The target is a DUF309 domain-containing protein from Paenisporosarcina: MHPLFHPLFVQFVIYFNEHEDFFECHEVLEEYWKEIAPKDKTHPLTAWILLSTGMYHWRRGNFNGAKRSLAKSYDRFHLNGTSAFYEGINFSRLIVNLEQSLESIENNTSFQPFKIQVDSSELSSAILQQPALEALTGDQLIHKHMLRDRSEILNAREEKRRNRH

The starting design is an 87-residue helical minibinder: LIKLLAKIQARLAEMQKIDDDDLAEEIDVLYMYIDDFADRYKVIKAATTPEDKEGQAVLKAMEKEFKTLYARFQKIVKEYEAVKKAQ

Modelled complex:
């Protein structure tokens, strides 16, 4: 399977473009990276991970963290610029967007999102075929982790209740 | 715990200015995790009454999760202090 068609990468693109959920962007990409290249801090996926961290901080007004992470992302994209992990997107547009974001952050400009332009019809089809990720607001993002934890506790309670008798 | 989280956030914001690129990156990632945890904890805490057994159990699980984050924070503080003294 081409690297960009992996479900975790497809989820990243959806979280980035449609939800602006940069925490989940970071989490799905780190999961993917840990599967295929654990501890490889120069792997092409790390450029996408750094982008996610930088956008997270920029949105929250942490300009120092945003600048550092986005600058490293930019350098990493250039280092690995022919990677299969960057195919199917408009790389020239991404680089322009990163340059513009870095300039804005240097000037302490409030968060300005951009979208990853998908050029591959195969990647576009994979995105459309992805089962719907719930569109999350701030409250729903917070509740995503809570609902998982709560379900595990409720299941354990049900087992204990059944086993007492 | 909310007051402690605010103090941790303030300390991370100061420490991220360190003139050490690798340590600053580690601080940036921990800062993101602490921010996410703090947002989640505040919402659950506000929505959970003492009688809500399920909600109270979630809060306990989050407090266990926090112990891991706090240990990471303490480790990073020690590394920060060592780097700062070497400069």
């Amino acid at each position: 399977m081409h690297p960009l068609f992996h479900p975790l990468f497809v989820q990243f693109v959806i979280y980035f473009n449609e939800h602006e959920d940069f925490f989940e962007c970071h989490e799905v990409l780190e999961e993917y990276w840990k599967e295929i290249a654990p501890k490889d801090k120069t792997h092409p996926l790390t450029a996408w991970i750094l982008l996610s961290t930088g956008m997270y901080h920029w949105r929250r007004g942490n300009f120092n963290g945003a600048k550092r992470s986005l600058a490293k992302s930019y350098d990493r994209f250039h280092l690995n610029g022919t990677s299969a992990f960057y195919e199917g997107i408009n790389f020239s547009r991404l680089i322009v967007n990163l340059e513009q974001s870095l300039e804005s952050i240097e000037n302490n400009t409030s968060f300005q999102p951009f979208k990853i332009q998908v050029d591959s019809s195969e990647l576009s089809s994979a995105i459309l075929q992805q089962p719907a990720l719930e569109a999350l607001t701030g409250d729903q993002l917070i509740h995503k982790h809570m609902l998982r934890d709560r379900s595990e506790i409720l299941n354990a309670r049900e087992e204990k209740r059944r086993n007492r008798h | 715990l909310i007051k402690l989280l605010a103090k941790i956030q303030a300390r991370l914001a100061e420490m991220q200015k360190i003139d050490d690129d690798d340590l600053a990156e580690e601080i940036d990632v921990l800062y993101m995790y602490i921010d996410d945890f703090a947002d989640r904890y505040k919402v659950i805490k506000a929505a959970t009454t003492p009688e809500d057994k399920e909600g109270q159990a979630v809060l306990k699980a989050m407090e266990k999760e926090f112990k891991t984050l706090y240990a990471r924070f303490q480790k990073i503080v020690k590394e920060y202090e060592a780097v700062k003294k070497a400069q």

The site is largely helical and includes aromatic target residues such as F23, H26, Y56 and H57, along with the target's basic R60, R68 and K72. The binder approaches it mainly through helix 2. Below, residues belong to the binder unless marked as the target's, and each variant is made from the incumbent, the best design so far. All structures and outcomes are model predictions, untested by experiment.

Q: In helix 2, D35 rests against target Y56 and R60 and forms a salt bridge with the latter. Does D35L undermine what the starting design already does well?

A: No, it is predicted to build on it, and the variant becomes the incumbent. L35 keeps both neighbours without the salt bridge. Leucine probably suits the aromatic ring and the arginine's hydrocarbon stem better than a carboxylate does.

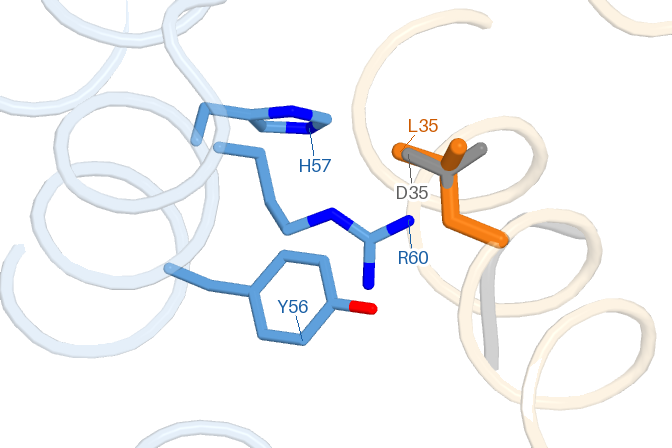
D35L is shown beside target Y56, H57 and R60, with the old side chain gray, the new one orange and target residues blue. Throughout, dashed lines are the polar contacts of just the one model drawn; the discussion ignores those that don't recur across predictions.

Q: V29, in helix 2, only grazes target H26. Could you say whether V29T is favourable for binding?

A: The prediction is neutral, so the incumbent stays. The pose shifts, but T29 still grazes target H26, perhaps because threonine is so close to valine in size and shape.

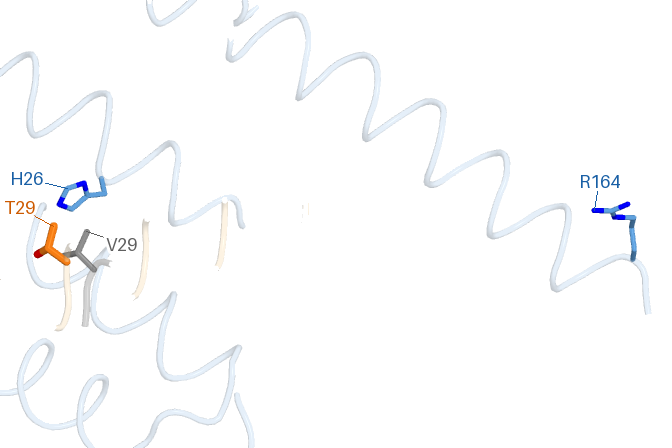
V29T is shown with target H26 and R164.

Q: K75, in helix 3, has no lasting contact with the target. If I introduce K75N, does binding go down?

A: No, predicted binding holds steady, and the edit is not kept. Despite a shifted pose, N75 also finds no partner, which likely explains the indifference.

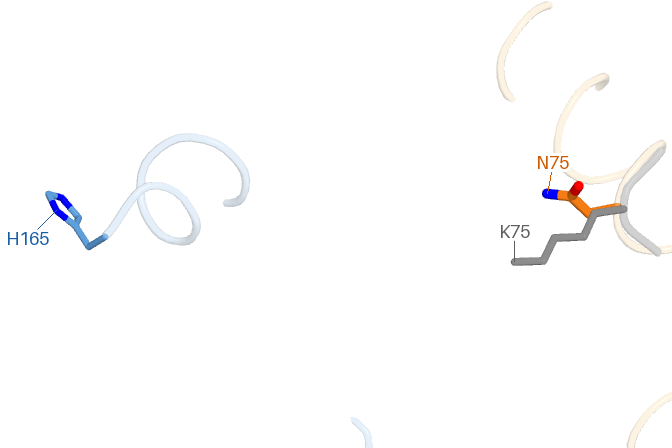
K75N is shown with target H165.

Q: M32, in helix 2, nestles among target F23, H26 and Y56. What consequence does M32W have for binding?

A: Predicted binding becomes far weaker. The variant cannot be placed reliably on the target, so its contacts are unknown. A rigid indole may be too large for a space that flexible methionine fits.

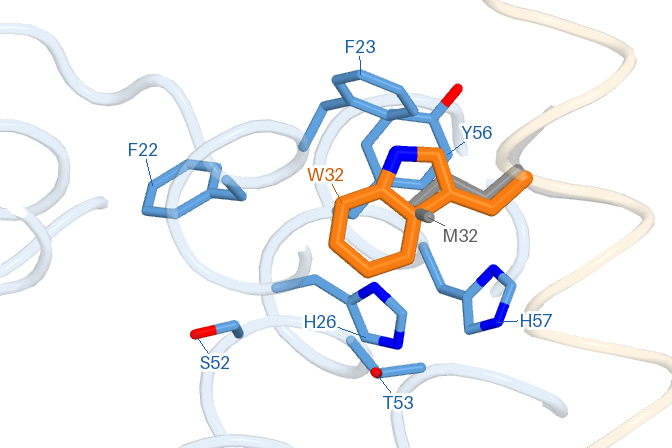
M32W is shown among target residues including F23, H26, Y56 and H57.

Q: D39, in helix 2, forms a salt bridge with target R60. Would swapping the incumbent for the D39M variant be an improvement?

A: No, it is a predicted setback. M39 has no stable partner, and a new contact between I44 and target I142 apparently cannot compensate. With D35 already gone, the remaining charge pairing with target R60 may be worth keeping.

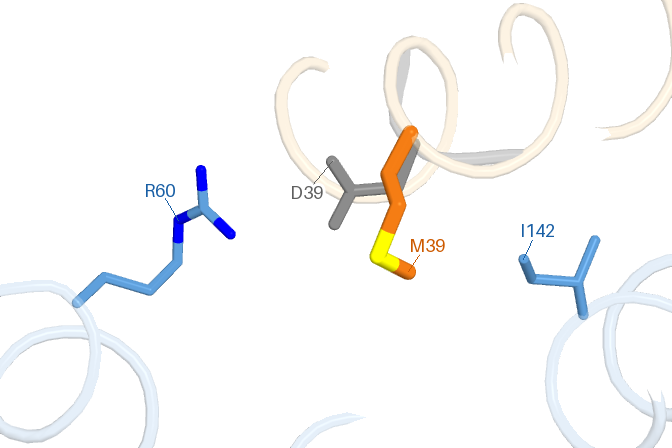
D39M is shown with target R60 and I142.

Q: V29 still makes only glancing contact with target H26. Does V29W hurt binding?

A: Yes, it is predicted to hurt badly. W29 presses against target H26 and I49, and the pose shifts. Since threonine is tolerated, bulk is the likely problem: the added contact may come at the cost of displacing helix 2.

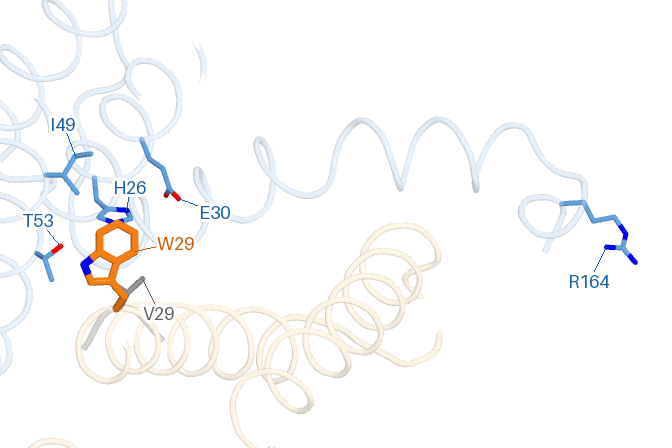
V29W is shown with target H26, E30, I49, T53 and R164.

Q: T68 and R72, in helix 3, have no steady hold on the target. Does T68Q/R72W undermine the incumbent's strengths?

A: No, it is predicted to add to them, and both edits are carried forward. Q68 meets target L154, while W72 lies against target L154 and R157. In the shifted pose, D22 touches target R164, and E25 and E26 form salt bridges with target K160 and R164 respectively. A broader interface probably helps, though this variant alone cannot apportion the credit.

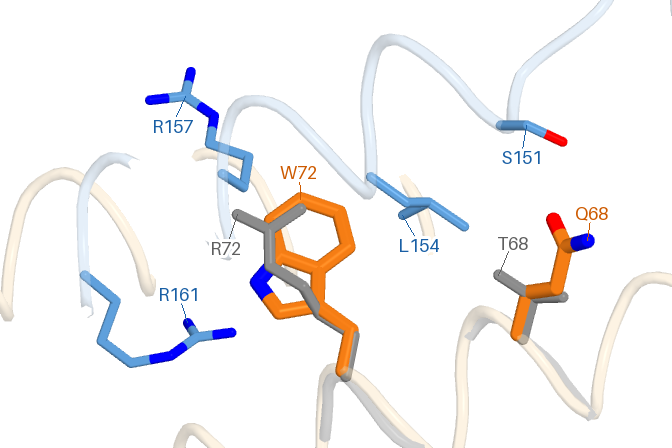
T68Q/R72W is shown with target S151, L154, R157 and R161, the old binder overlaid on the new pose.

Q: Q68 now leans on target L154. Is the reversion Q68T a favourable change?

A: It is predicted to be neither favourable nor harmful, so Q68 stays. T68 loses the contact, the pose shifts, and other links lapse, including that of E25 with target K160. Because R72W remains, the tryptophan appears to supply most of the preceding gain.

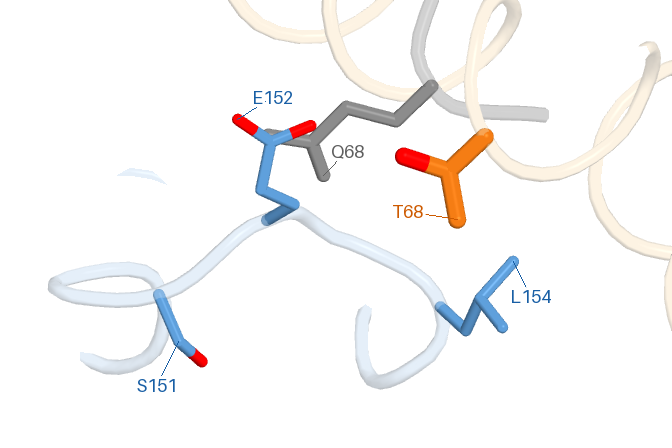
Q68T is shown with target S151, E152 and L154.

Q: E25, in helix 2, pairs its charge with target K72 and K160. So if I introduce E25Q, does binding drop?

A: No, it holds steady in the model, and the incumbent stays. Q25 still touches target K72 and hydrogen-bonds to target S69. Elsewhere, D36 gains a salt bridge with target R148, while D22 and E26 lose contacts with target R164. Gains and losses may roughly cancel.

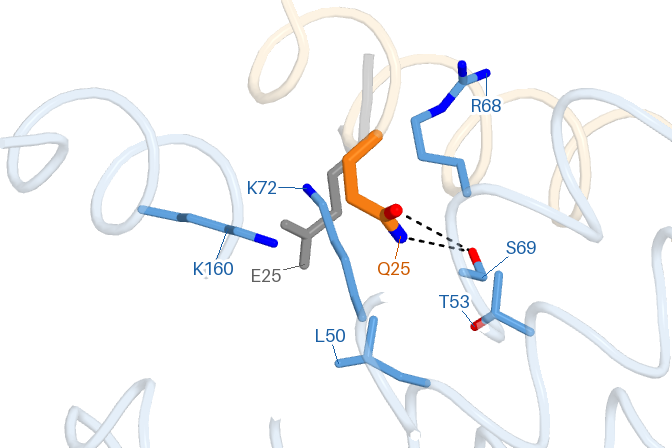
E25Q is shown with target residues including S69, K72 and K160.

Q: M32 sits against the rings of target F23, H26 and Y56. What does M32R do to binding?

A: Binding is predicted to become much weaker, and no dependable pose emerges. Burying a charge here is probably costly. Together with M32W, this suggests a site that needs a nonpolar side chain of moderate size.

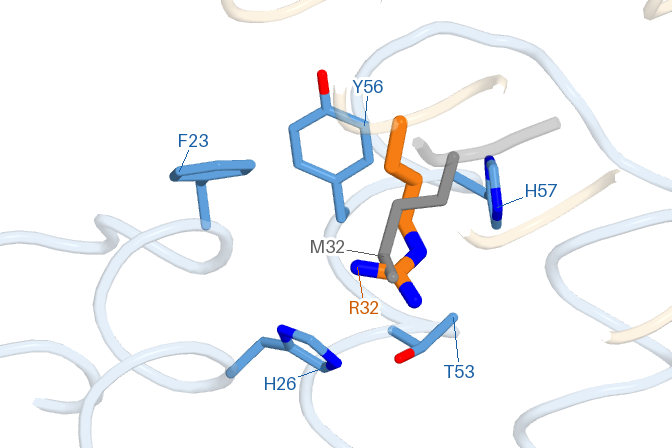
M32R is shown with target F23, H26, T53, Y56 and H57.

Q: Loop residue D20 brushes target R164. In helix 2, D28 has a salt bridge with target R68 and a backbone hydrogen bond with target H57. Does D20L/D28S hurt binding?

A: Yes, the predicted damage is large. L20 has no stable contact, and S28 hydrogen-bonds to target H57 but lacks the salt bridge. The pose shifts, and Q16 loses its bonds to target N62 and R68. Removing the charge at position 28 is a plausible cause, but neither edit is tested alone.

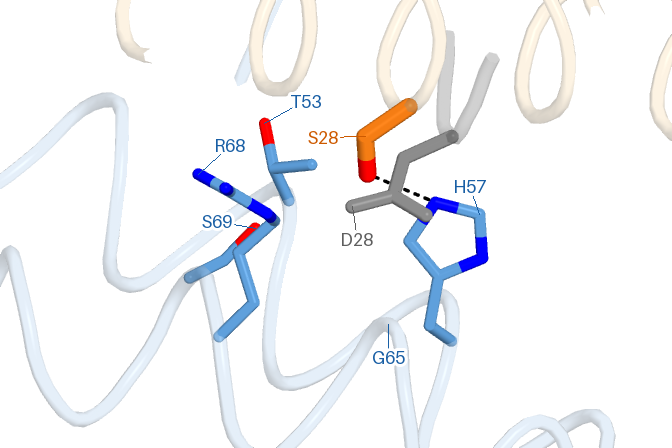
D28S is shown with target T53, H57, G65, R68 and S69.

Q: W72 lies on target L154 and R157, while I76, a turn further along helix 3, skims target R161. Would replacing the incumbent with W72D/I76W improve matters?

A: No, it is predicted to be a lateral move and is not adopted. In a shifted pose, D72 touches target L147 and W76 covers target R150 and L154. The new tryptophan may stand in for the old one on the same leucine.

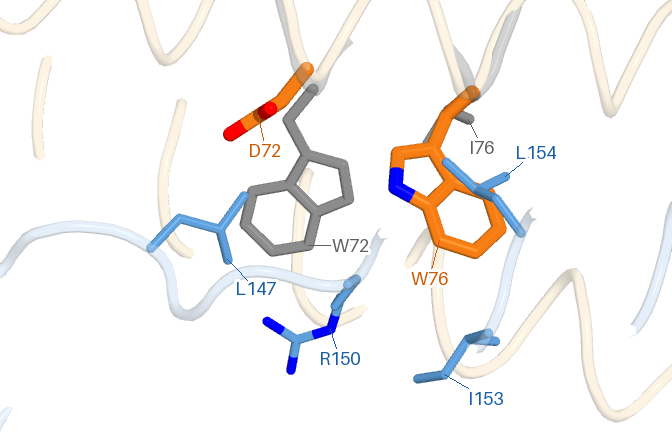
W72D/I76W is shown with target L147, R150, I153 and L154, the old binder overlaid on the new pose.

Q: Y31, in helix 2, rests on target H57, and W72 on target L154 and R157. Does Y31K/W72R undermine what the incumbent does well?

A: Yes, severely, according to the prediction. K31 scarcely reaches target H57 and N62, R72 has no steady partner, and Q16 loses its hydrogen bonds as the pose moves. Lost aromatic packing is the likely cause, with each edit's share unresolved.

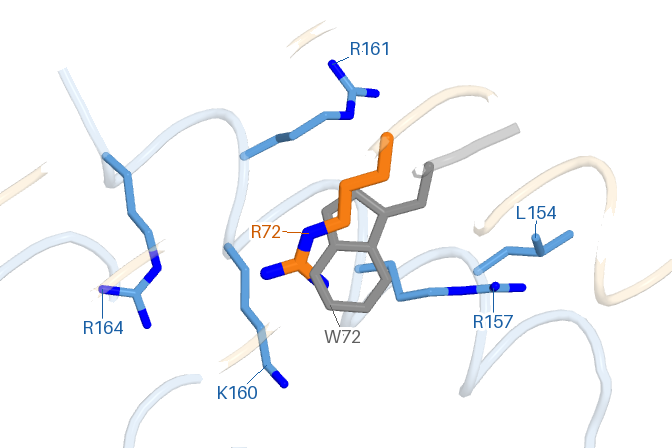
W72R is shown with target L154, R157, K160, R161 and R164.

Q: Q16, in helix 1, hydrogen-bonds to target N62 and has a backbone hydrogen bond with target R68. Could you say whether Q16M is favourable?

A: It is predicted to be unfavourable. M16 keeps the backbone bond and touches target N62 without hydrogen-bonding to it. The salt bridges from E25 and E26 to target K160 and R164 also disappear. An amide probably suits this polar spot better than a thioether.

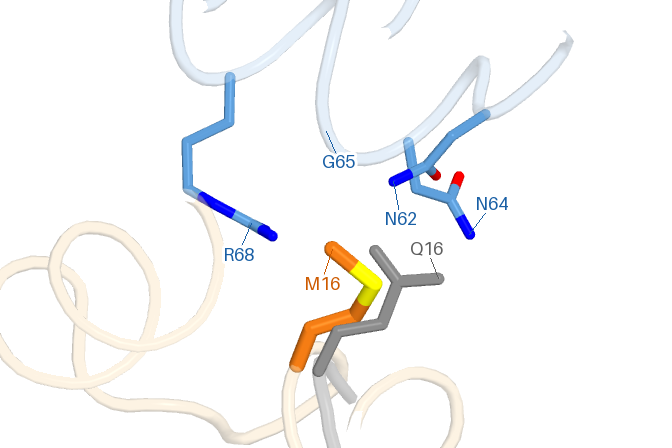
Q16M is shown with target N62, N64, G65 and R68.

Q: Q16 bonds to target N62 and R68, and V29 now sits against target R157. If I introduce Q16T/V29D, does binding go down?

A: Yes, predicted binding drops. T16 hydrogen-bonds to target R68 but no longer to target N62. D29 gains a salt bridge with target R157, while D21 loses its own with target K72. The shorter reach at 16 or the new charge at 29 could be responsible.

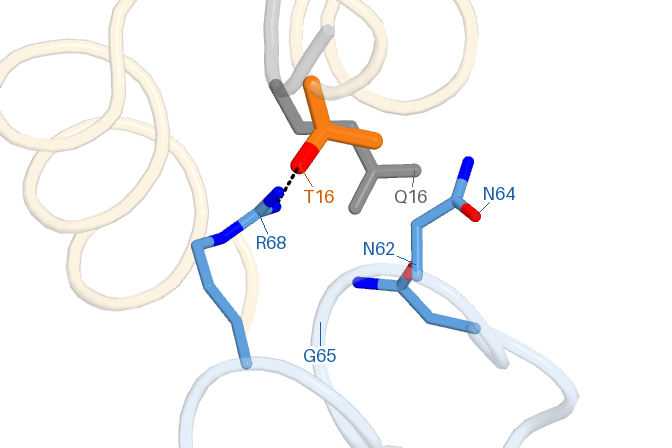
Q16T is shown with target N62, N64, G65 and R68.

Q: E65, in helix 3, lies along target R150 and forms a salt bridge with it. What consequence does E65D have?

A: Essentially none is predicted, and E65 stays. The shorter D65 loses the bridge and merely grazes target L147, which suggests that this charge pair contributes little overall.

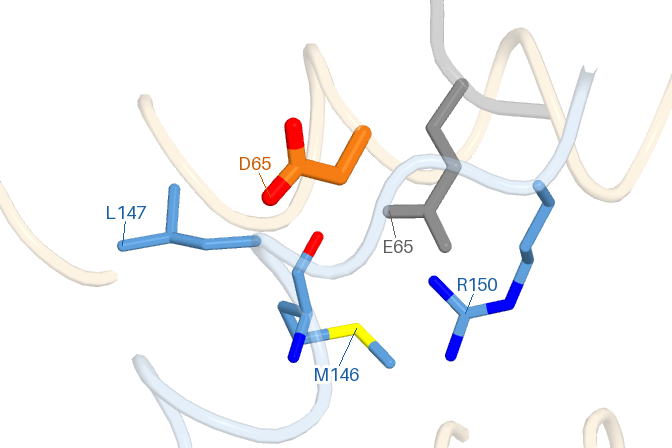
E65D is shown with target M146, L147 and R150.

Q: A24, in helix 2, touches target R68. Would swapping the incumbent for the A24G variant improve the design?

A: Yes, it is a predicted improvement and becomes the incumbent. G24 and I18 gain backbone hydrogen bonds with target R68, and D28 bonds to target S69. Q16 trades its bond to target N62 for contact with target G65. Glycine usually destabilizes helices, but removing the methyl group may allow a closer approach here.

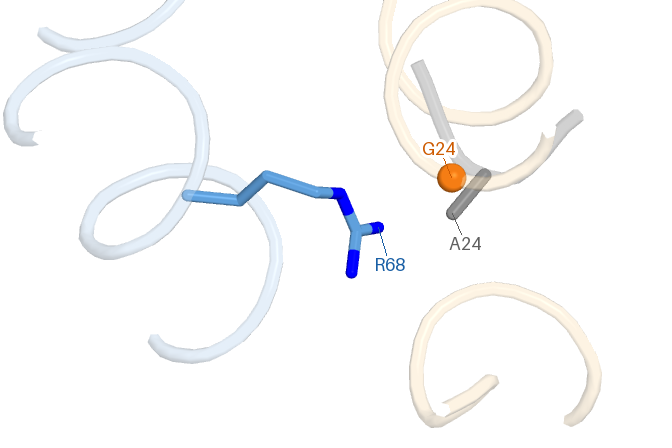
A24G is shown with target R68.

Q: Q68, in helix 3, still rests on target L154. Does Q68R hurt binding?

A: No, predicted binding is essentially unchanged, and the incumbent stays. The new arginine also touches target L154. With threonine, glutamine and arginine all faring alike, this position seems permissive.

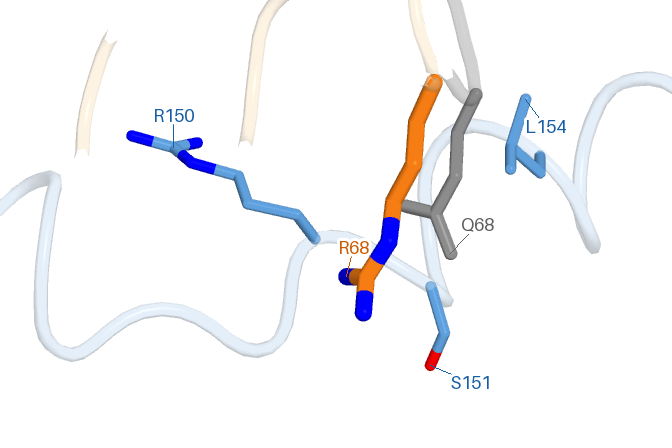
Q68R is shown with target R150, S151 and L154.

The best design overall carries A24G/D35L/T68Q/R72W and is predicted to bind far better than the start, with a confidently modelled interface: LIKLLAKIQARLAEMQKIDDDDLGEEIDVLYMYILDFADRYKVIKAATTPEDKEGQAVLKAMEKEFKQLYAWFQKIVKEYEAVKKAQ

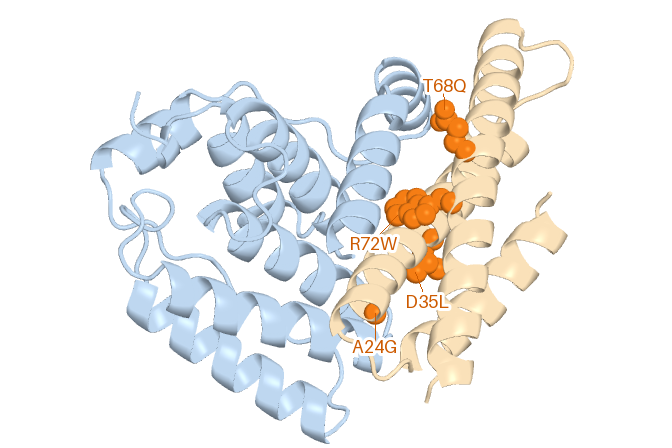
The final complex is shown with the target pale blue, the binder pale orange and the side chains that differ from the start as orange spheres.

The predictions favour an interface built on helix 2. They call for a flexible, medium-sized nonpolar residue such as M32 among target F23, H26 and Y56, leucine at 35 against target Y56 and R60, and an acid at 39 to pair with that arginine. Near target R68, they favour glycine at 24 and glutamine at 16. D28 and Y31 also look worth keeping, although the evidence comes only from paired edits. On helix 3, they favour a tryptophan covering target L154, from position 72 or possibly 76.

Positions 25, 65, 68 and 75 tolerate the substitutions tried, so a modelled salt bridge is not always an important one. The changes to avoid, on these predictions, are great bulk at 29 or 32, a positive charge at 32, and methionine in place of the polar side chains at 16 and 39.